Scientist: One glutamate stands out on this target, an MmcQ/YjbR family DNA-binding protein from Actinomycetes: three aromatic side chains of our antibody Fv gather around it.

The target sequence is: MATAQDVRTLALTLPRTEEALVRDQTKFRVGRIVYVALSRDERSMGFAFPREERVALIASEPEKYFMPVPSDERYNWVRVWLAPLDEDELTELVVGAWAMVVPKRLSADRLAQMEARARRDEPAAPVKEDGVGDD

The starting Fv is: VH: QVQLVQSGAEVKKPGASVKVSCKASGYIFKYIVINWMRQAPGQGLEWMGWINLYNDSTTYADKFQGRVTFTLDTSISTAYMELSRLRSDDTAVYYCARGLAILNVPHLFKWGQGTLVTVSS VL: DVVMTQSPLSLPVTLGQPASISCRSSQSLLDSDGNNDLHWYLQKPGQSPQLLIYLASTRAWGVPDRFSGSGSGTDFTLKISRVEAEDVGVYYCMQSGRVPYTFGQGTKLEIK

The predicted pose of the binder on its target:
Amino acid sequence: MATAQDVRTLALTLPRTEEALVRDQTKFRVGRIVYVALSRDERSMGFAFPREERVALIASEPEKYFMPVPSDERYNWVRVWLAPLDEDELTELVVGAWAMVVPKRLSADRLAQMEARARRDEPAAPVKEDGVGDD
Amino acid sequence: QVQLVQSGAEVKKPGASVKVSCKASGYIFKYIVINWMRQAPGQGLEWMGWINLYNDSTTYADKFQGRVTFTLDTSISTAYMELSRLRSDDTAVYYCARGLAILNVPHLFKWGQGTLVTVSS
Amino acid sequence: DVVMTQSPLSLPVTLGQPASISCRSSQSLLDSDGNNDLHWYLQKPGQSPQLLIYLASTRAWGVPDRFSGSGSGTDFTLKISRVEAEDVGVYYCMQSGRVPYTFGQGTKLEIK
């Protein structure tokens, strides 16, 4: 059962994410690009999602996912009720939305780091100098 | 809610192959990794490898390299594990589980219900 | 391969009392992001494993706050502050810092 605080906690772990309050809505953005926005009542969120895949997502679970308001339909954007979401689902939606708005190099670098760790045939994984054990 | 539903139990003879399916209900998100594990009767868990849905890459535990193949059919949201040249010590419950590719956090939130594969002569 | 060693392997506990399970890895699980790639699962009788704690200390949602994880590097602990009947099952630690991912042997928790 996801809450607005869960969204906030998760989004603020993602690189370059800033929280902003715009017209009484909490938004999470990278630079000027919003990738998650909480509704004013904090029961739902909008998130970046490919417009061409949006109808299929809504059809897969129509009581959970829904269309944005008409003025937002031109964007890569869709909405979801928070309460039905579990941790796995919320993580997939927020991280996926973030990945859409960051430079492709950053998301590709993250994926390469994951694959290097998963394929540890050799012991020489990179180590962060400033945050050994602390970050 | 996303669920992972696996194919039913199988009985095989030594030397045969088995193909276990793992179907995700709902929409498949492109940043996930499907992990495969097994558990012999009365024993602990053993990781077999994973397939990354983002780039179709696979990683197999060395013990299974050359005998196991992971595949995807994204049109029906289904991952497959095929294990060949079966022997009696391959008798186990086989599990699929979901992780996230981008965060390098393979904490496996969702596990399939398991598929019993029995290998007997 | 990273060897994961759990103790104890059998843990009879009186209902309402605390329980503690140790997990030790043969290599450090601290990754380059500063996370400990160590996770705890509970397998209740006849069920699939379920995630309790990930990255050593983060409680998965829906897991009661009587469960806590701690440790860093090679030594990790799962604690249950007050054992309830629903906590019966086999507890596994798993490392995801190195391929192949490996599990501890399991700790069977029973109510005595």
């Amino acid at each position: 059962m996801a809450t607005a605080q869960d969204v906030r906690t998760l989004a603020l772990t993602l690189p370059r994410t800033e929280e902003a309050l715009v017209r009484d809505q909490t938004k999470f953005r990278v630079g000027r690009i919003v990738y998650v926005a909480l509704s004013r009542d904090e029961r739902s969120m909008g998130f970046a999602f490919p417009r061409e895949e949006r109808v299929a997502l809504i059809a897969s679970e129509p009581e959970k996912y829904f269309m944005p308001v008409p003025s937002d339909e031109r964007y890569n954007w869709v909405r979801v009720w928070l309460a039905p979401l579990d941790e796995d689902e919320l993580t997939e939606l927020v991280v996926g939305a973030w990945a859409m708005v960051v430079p492709k190099r950053l998301s590709a670098d993250r994926l390469a780091q994951m694959e290097a760790r998963a394929r540890r045939d050799e012991p020489a994984a990179p180590v962060k100098e400033d945050g050994v054990g602390d970050d | 809610q996303v669920q992972l539903v696996q194919s039913g139990a199988e009985v095989k003879k030594p030397g045969a192959s088995v193909k276990v399916s793992c179907k995700a209900s709902g929409y498949i998100f492109k940043y996930i990794v499907i992990n495969w594990m097994r558990q012999a009767p009365g024993q602990g868990l053993e990781w077999m490898g994973w397939i990354n849905l983002y780039n179709d890459s696979t990683t197999y535990a060395d013990k299974f390299q050359g005998r196991v193949t992971f595949t995807l059919d994204t049109s029906i949201s289904t991952a497959y594990m095929e294990l060949s040249r079966l022997r009696s010590d391959d008798t186990a419950v086989y599990y699929c589980a979901r992780g996230l590719a981008i965060l390098n956090v393979p904490h496996l939130f969702k596990w399939g219900q398991g598929t019993l594969v029995t290998v007997s002569s | 391969d990273v060897v994961m060693t759990q103790s104890p392997l059998s843990l009879p506990v009186t209902l309402g009392q605390p329980a503690s399970i140790s997990c030790r890895s043969s290599q450090s699980l601290l990754d380059s992001d500063g996370n400990n790639d160590l996770h705890w699962y509970l397998q209740k009788p006849g069920q699939s494993p379920q995630l309790l704690i990930y990255l050593a200390s983060t409680r998965a949602w829906g897991v009661p706050d009587r469960f806590s994880g701690s440790g860093s590097g090679t030594d990790f602990t799962l604690k249950i502050s007050r054992v309830e009947a629903e906590d019966v099952g086999v507890y596994y630690c798993m490392q995801s810092g190195r391929v192949p991912y490996t599990f501890g042997q399991g700790t069977k928790l029973e109510i005595k």

Colleague: That is Glu87, met by H:Phe109, L:Tyr54 and L:Trp61. H: and L: mark the heavy and light chains, each numbered sequentially, and target residues have no prefix. All the structures and binding effects here come from computation, not measurement.

Scientist: Does the H:Ser57Glu candidate bind more tightly than the starting design?

Colleague: No, it is predicted to bind less tightly. This CDR-H2 serine only grazes Glu115. The candidate has no reliable pose, but a glutamate here would plausibly be repelled by that nearby negative charge.

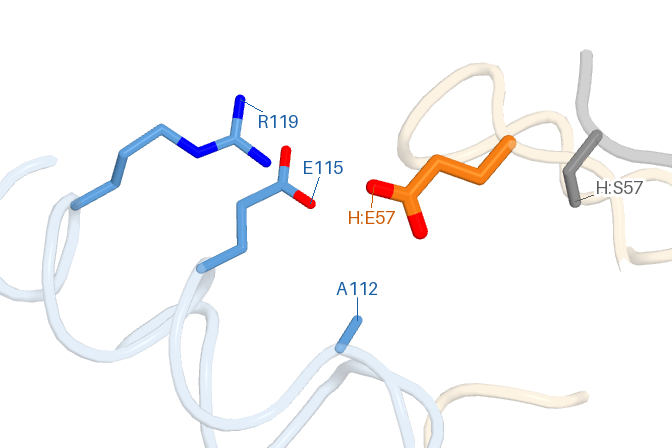
H:Ser57Glu near Glu115 and Arg119, with the old side chain gray, the new one orange and target residues blue. Only one of the repeated predictions is pictured each time, with dashes for its possible hydrogen bonds; only those that persist from model to model count as bonds in the text.

Scientist: What is the expected effect of H:Ala101Ser/H:Asn104Asp/H:Phe109Arg?

Colleague: It is expected to diminish binding greatly. In CDR-H3, the alanine and asparagine rest against Met114, and the phenylalanine against Glu87 and Asp88. More polar or charged replacements may spoil that packing, but their placement is uncertain and none can be blamed alone.

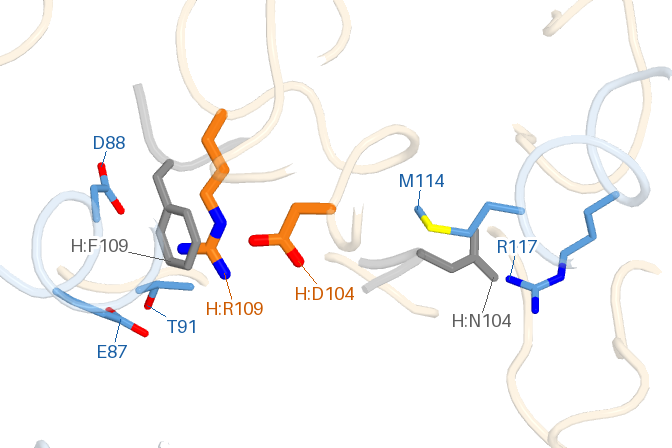
H:Phe109Arg and H:Asn104Asp, with target Glu87, Asp88 and Met114.

Scientist: Is binding preserved, improved or reduced following L:Trp61His?

Colleague: Sharply reduced, in the prediction. This CDR-L2 tryptophan spans Met1, Ala2, Asp6, Asp86, Glu87 and Leu90, and makes a backbone hydrogen bond to Glu87. Histidine cannot be placed with confidence, and its smaller ring probably covers too little of that patch.

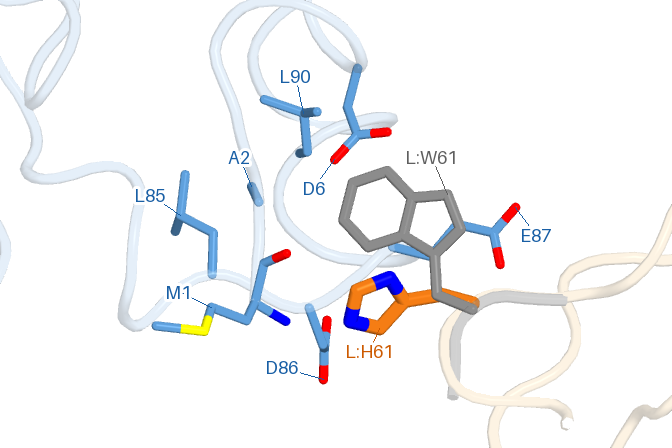
L:Trp61His laid onto the earlier design's pose, near target Ala2, Asp6, Glu87 and Leu90.

Scientist: Which binds more tightly, L:Trp61Tyr or the starting design?

Colleague: The starting design, by a wide computed margin. No dependable pose shows what tyrosine does. Since it too is aromatic, I infer that the patch needs the breadth and shape of tryptophan's fused rings.

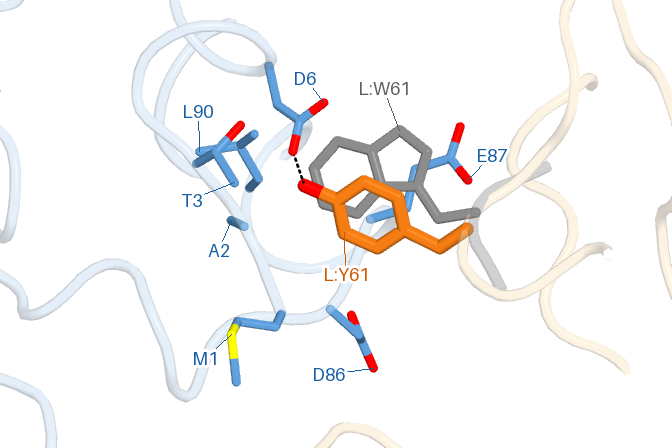
L:Trp61Tyr beside target Ala2, Asp6, Glu87 and Leu90.

Scientist: Does H:Phe109His/L:Ser32Asp/L:Trp61Arg tighten binding?

Colleague: No, predicted binding is weaker. Two of the rings around Glu87 are replaced, along with a CDR-L1 serine that skims Arg117. Arginine near target acids and aspartate near a target arginine look complementary, but may not repay the lost packing. The new contacts are unresolved, as is each substitution's share.

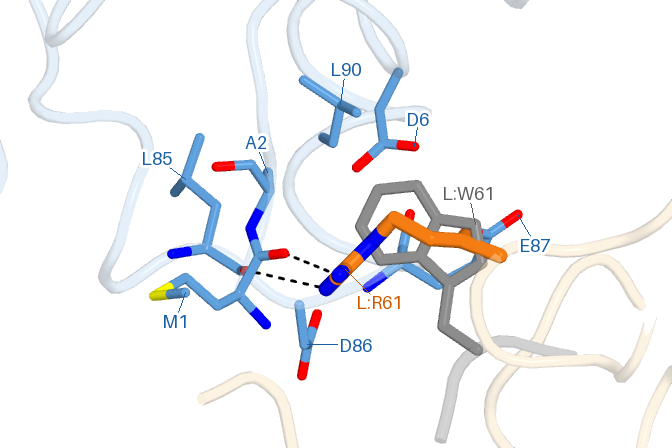
L:Trp61Arg among target Asp6, Asp86, Glu87 and Leu90.

Scientist: Briefly, what should L:Gly97Phe do to binding?

Colleague: It is expected to enhance binding greatly, and it becomes the best design so far. The contacts don't explain why. Both residues at this CDR-L3 position merely brush Arg117, while H:Ile32 loses its packing with Glu92 and H:Asn104 with Met114. Replacing a flexible glycine might steady the loop, but that is conjecture.

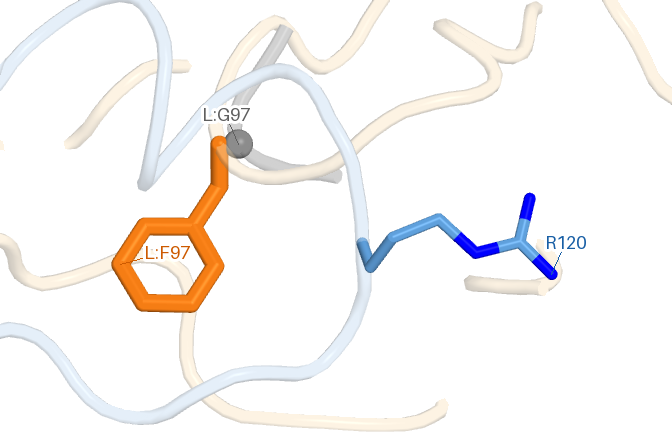
L:Gly97Phe with target Arg120.

Scientist: With that phenylalanine kept, does H:Leu103Ile/L:Trp61Lys/L:Val99Tyr preserve, improve or reduce binding?

Colleague: It is predicted to reduce it severely. Beforehand, H:Leu103 touches Val95, L:Val99 touches Ala118, and the tryptophan covers its broad patch. Afterward there is no trustworthy pose. A slender lysine is an unlikely substitute for an indole, though the altered branching and the bulky tyrosine could also contribute.

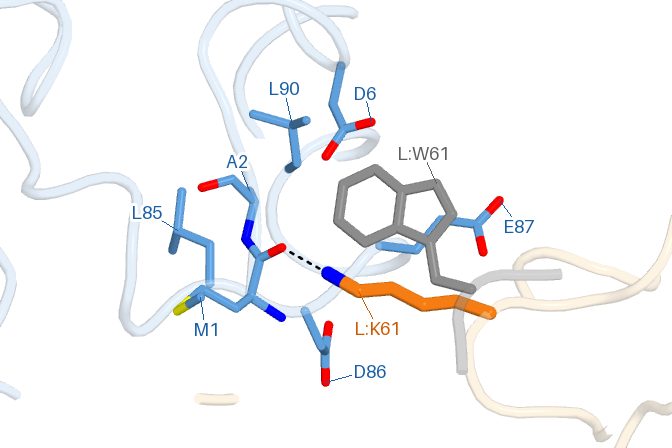
L:Trp61Lys near target Asp6, Asp86, Glu87 and Leu90.

Scientist: Compare H:Tyr27Ala/H:Phe29His/L:Val99Glu with the best design so far: which binds more tightly?

Colleague: The best design so far is predicted to bind far more tightly. Its two CDR-H1 rings share Phe49 and Leu57. H:Tyr27 also touches Ala56 and hydrogen-bonds to Glu53, while H:Phe29 reaches Glu92 and Leu93. The candidate's pose is uncertain, but it presumably erodes this largely hydrophobic cluster, besides putting a charge where valine meets Ala118.

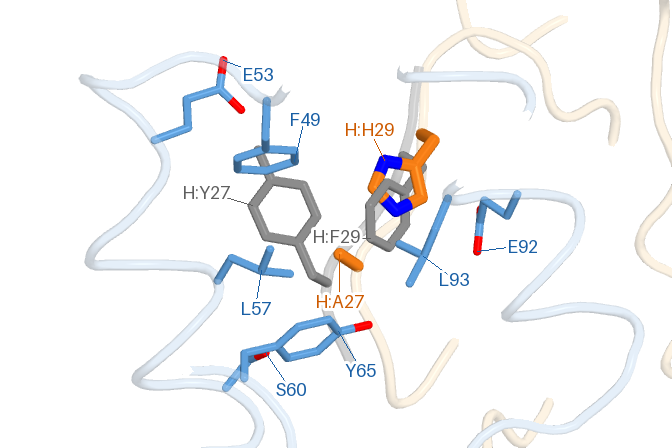
H:Tyr27Ala and H:Phe29His laid onto the earlier design's pose, with target Phe49, Glu53, Leu57 and Leu93.

Scientist: Does H:Tyr27Arg give tighter binding?

Colleague: No, much weaker binding is predicted. Arginine could in principle pair with Glu53, but no reliable pose supports that. Tyrosine probably suits the spot because it offers both a hydroxyl for Glu53 and a ring for Phe49, Ala56 and Leu57.

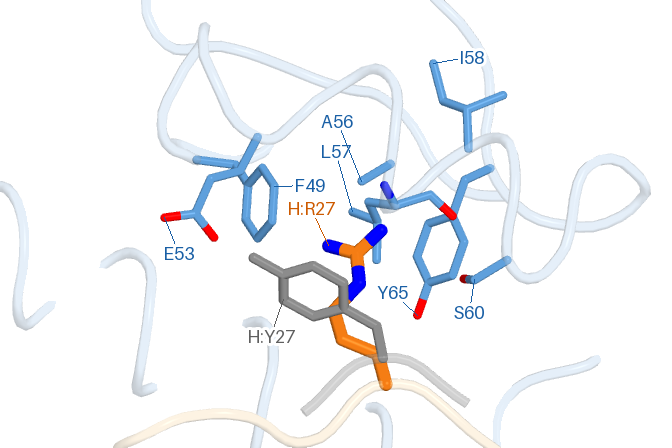
H:Tyr27Arg laid onto the earlier design's pose, near target Phe49, Glu53 and Leu57.

Scientist: What effect should I expect from H:Ile102Leu?

Colleague: It is expected to enhance binding, and it is carried forward. Either CDR-H3 residue lies against Val95 and Leu111 and makes a backbone hydrogen bond to Arg110. The differences lie elsewhere: H:Leu103 trades Val95 for Thr91, and L:Val99 gains contact with Arg117. Moving the side chain's branch away from the backbone may let the loop settle better.

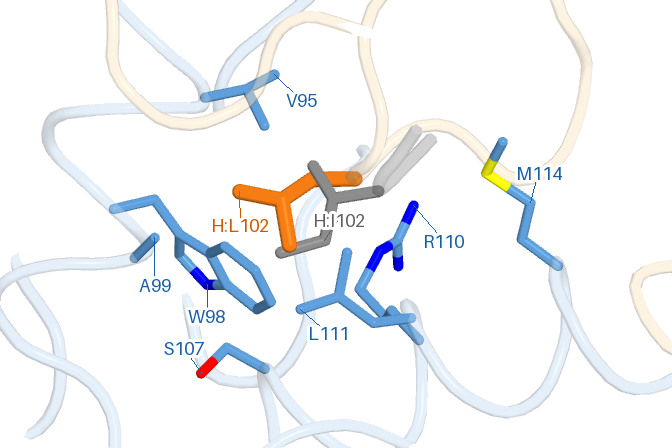
H:Ile102Leu among target Val95, Arg110 and Leu111.

Scientist: Is binding preserved, improved or reduced with H:Asn104Leu?

Colleague: Roughly preserved, as computed. Asparagine hydrogen-bonds to Arg117 through both side chain and backbone. Leucine keeps the backbone bond and leans on Arg110, Gln113 and Met114, so added packing seems to offset a lost polar contact. The best design so far keeps asparagine.

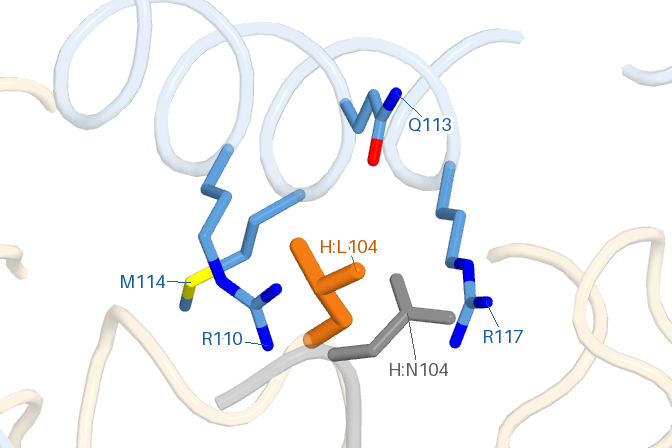
H:Asn104Leu with target Arg110, Gln113, Met114 and Arg117.

Scientist: Which holds the target more tightly, H:Tyr27Asp or the best design so far?

Colleague: The best design so far, by a large predicted margin. Aspartate gives up the ring's packing and the Glu53 hydrogen bond, and brings a negative charge close to Glu92. The pose shifts: H:Phe29 leaves Leu57, which H:Ile28 picks up, H:Tyr31 moves from Leu111 to Gly96, and L:Trp61 loses Met1. Since arginine also fares badly here, the missing tyrosine probably matters beyond any repulsion.

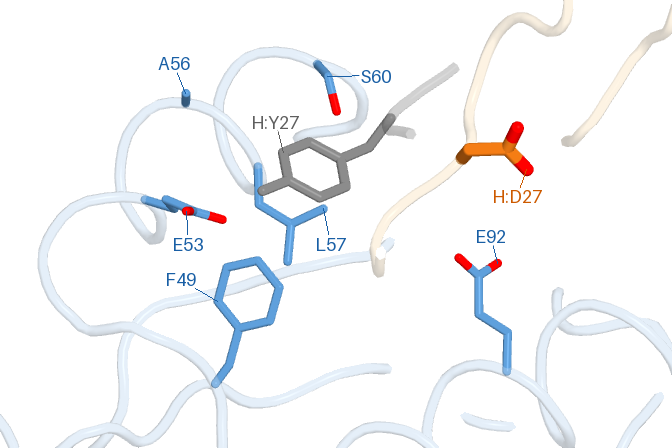
H:Tyr27Asp near target Phe49, Glu53, Leu57 and Glu92.

Scientist: Does the H:Leu102Val candidate bind more tightly?

Colleague: No, less tightly in the model. Valine still reaches Val95 but loses Leu111 and the backbone bond to Arg110. H:Tyr31 gains Gly96, yet H:Val33 parts from Met114, H:Leu103 leaves Thr91, and the salt bridge between L:Asp31 and Arg117 breaks. Valine appears too short to bridge the two target helices.

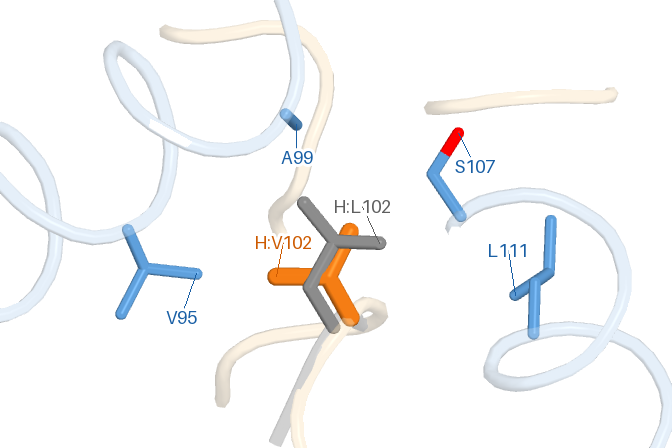
H:Leu102Val with target Val95, Ala99 and Leu111.

Scientist: What is the expected effect of H:Ile32Val/H:Tyr54Phe/H:Leu102Val?

Colleague: It is expected to diminish binding. H:Val32 sits against Glu92, which isoleucine only grazes, and H:Phe54 retains tyrosine's contact with Leu111. H:Val102, however, scarcely reaches Val95 and Ala99, and loses Leu111 and Arg110. Among other changes, H:Asn104 and L:Ser96 lose backbone bonds to Arg117. H:Leu102Val is unfavorable alone, so it likely contributes, while the other two remain hard to judge.

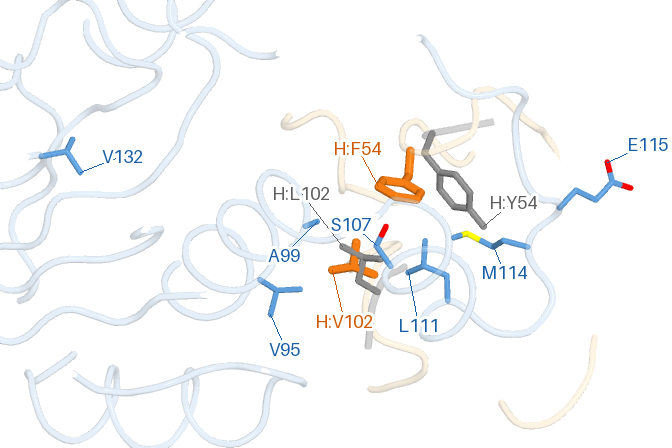
H:Leu102Val and H:Tyr54Phe, with target Val95, Ala99, Leu111 and Glu115.

Scientist: Does H:Phe29Tyr/L:Tyr54Trp/L:Arg98Leu leave binding preserved, improved or reduced?

Colleague: Greatly reduced, by prediction. H:Phe29 occupies the patch around Phe49, L:Tyr54 both touches and hydrogen-bonds to Glu87, and L:Arg98 has only a glancing contact with Arg117. Burying a new hydroxyl at the first site or removing one at the second could be costly, but without a credible pose or separate candidates the cause stays open.

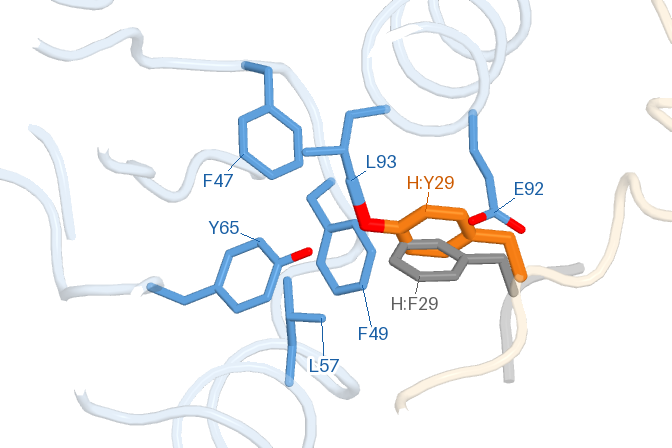
H:Phe29Tyr among target Phe49, Leu57, Glu92 and Leu93.

Scientist: Between H:Phe109Gly and the best design so far, which is the tighter binder?

Colleague: The best design so far is modelled as much tighter. Phenylalanine lies across Glu87 and Asp88, whereas glycine hardly meets Asp88. The pose moves, H:Arg98 loses its salt bridge to Asp88, H:Val33 loses Met114, and H:Tyr31 swaps Leu111 for Gly96. Even acidic residues offer carbon surfaces for packing, and a ring there may brace the neighboring contacts.

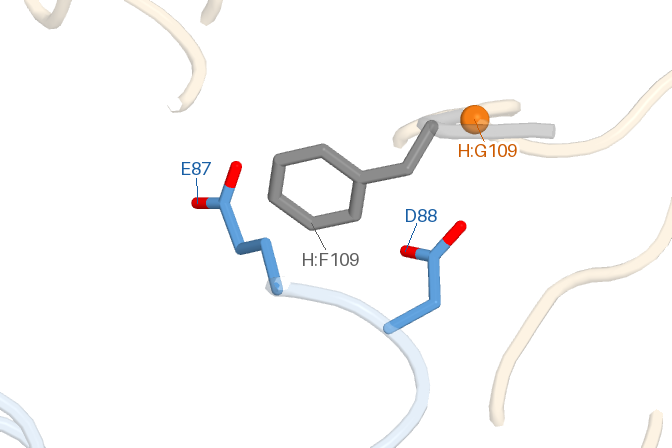
H:Phe109Gly beside target Glu87 and Asp88.

Scientist: Does H:Ser57His/H:Gly99Glu/H:Pro106Gly bind more tightly than the best design so far?

Colleague: Yes, it is predicted to, and all three substitutions are kept. Histidine maintains the hydrogen bond to Glu115 that serine makes in the preceding design. The old glycine and proline in CDR-H3 have no steady target contacts, but H:Glu99 forms a salt bridge with Arg117 and H:Gly106 brushes it.

Nearby, L:Tyr101 gains a hydrogen bond to Arg117, H:Asn104 gains one to the Met114 backbone, and L:Phe97 meets Arg120. L:Asp31 and L:Asp37 give up their salt bridges to Arg117, and L:Trp61 loses Met1. The new partners for Arg117 may explain the gain, although no substitution is isolated.

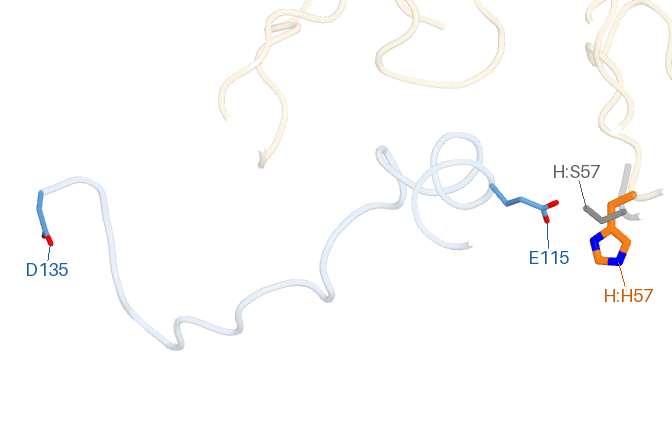
H:Ser57His with target Glu115 and Asp135.

Scientist: Which design is best overall?

Colleague: The one carrying H:Ser57His/H:Gly99Glu/H:Ile102Leu/H:Pro106Gly/L:Gly97Phe. Its predicted binding is far better than the starting design's, and its interface is modelled with confidence.

Its sequence is: VH: QVQLVQSGAEVKKPGASVKVSCKASGYIFKYIVINWMRQAPGQGLEWMGWINLYNDHTTYADKFQGRVTFTLDTSISTAYMELSRLRSDDTAVYYCARELALLNVGHLFKWGQGTLVTVSS VL: DVVMTQSPLSLPVTLGQPASISCRSSQSLLDSDGNNDLHWYLQKPGQSPQLLIYLASTRAWGVPDRFSGSGSGTDFTLKISRVEAEDVGVYYCMQSFRVPYTFGQGTKLEIK

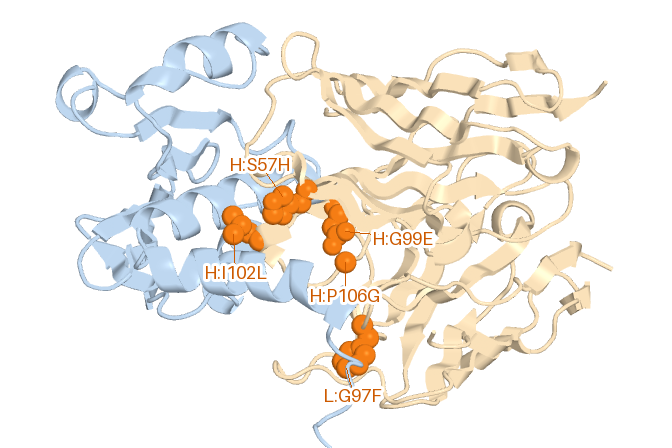
The whole final complex, with the target pale blue, the binder pale orange and side chains that differ from the start as orange spheres.

Scientist: What does this target want from a binder?

Colleague: The predictions favor aromatic anchors: L:Trp61 on the patch around Ala2 and Leu90, H:Phe109 over Glu87 and Asp88, and H:Tyr27, alongside H:Phe29, on Phe49 and Leu57. Between Val95 and Leu111, they prefer leucine at H:102 to isoleucine or valine. They strongly prefer phenylalanine to glycine at L:97, and accept either asparagine or leucine at H:104.

Around that packing, the favored model matches charges. H:Arg98 and H:Lys110 face the acidic stretch of Asp86, Asp88 and Glu92, while H:Glu99 and L:Asp37 pair with Arg117 and Arg120, respectively. Glu115 takes a neutral hydrogen-bonding partner at H:57. The predictions argue against shrinking the anchors, exchanging their rings for charged side chains, or placing an acid at H:27 or H:57, next to the target's own glutamates.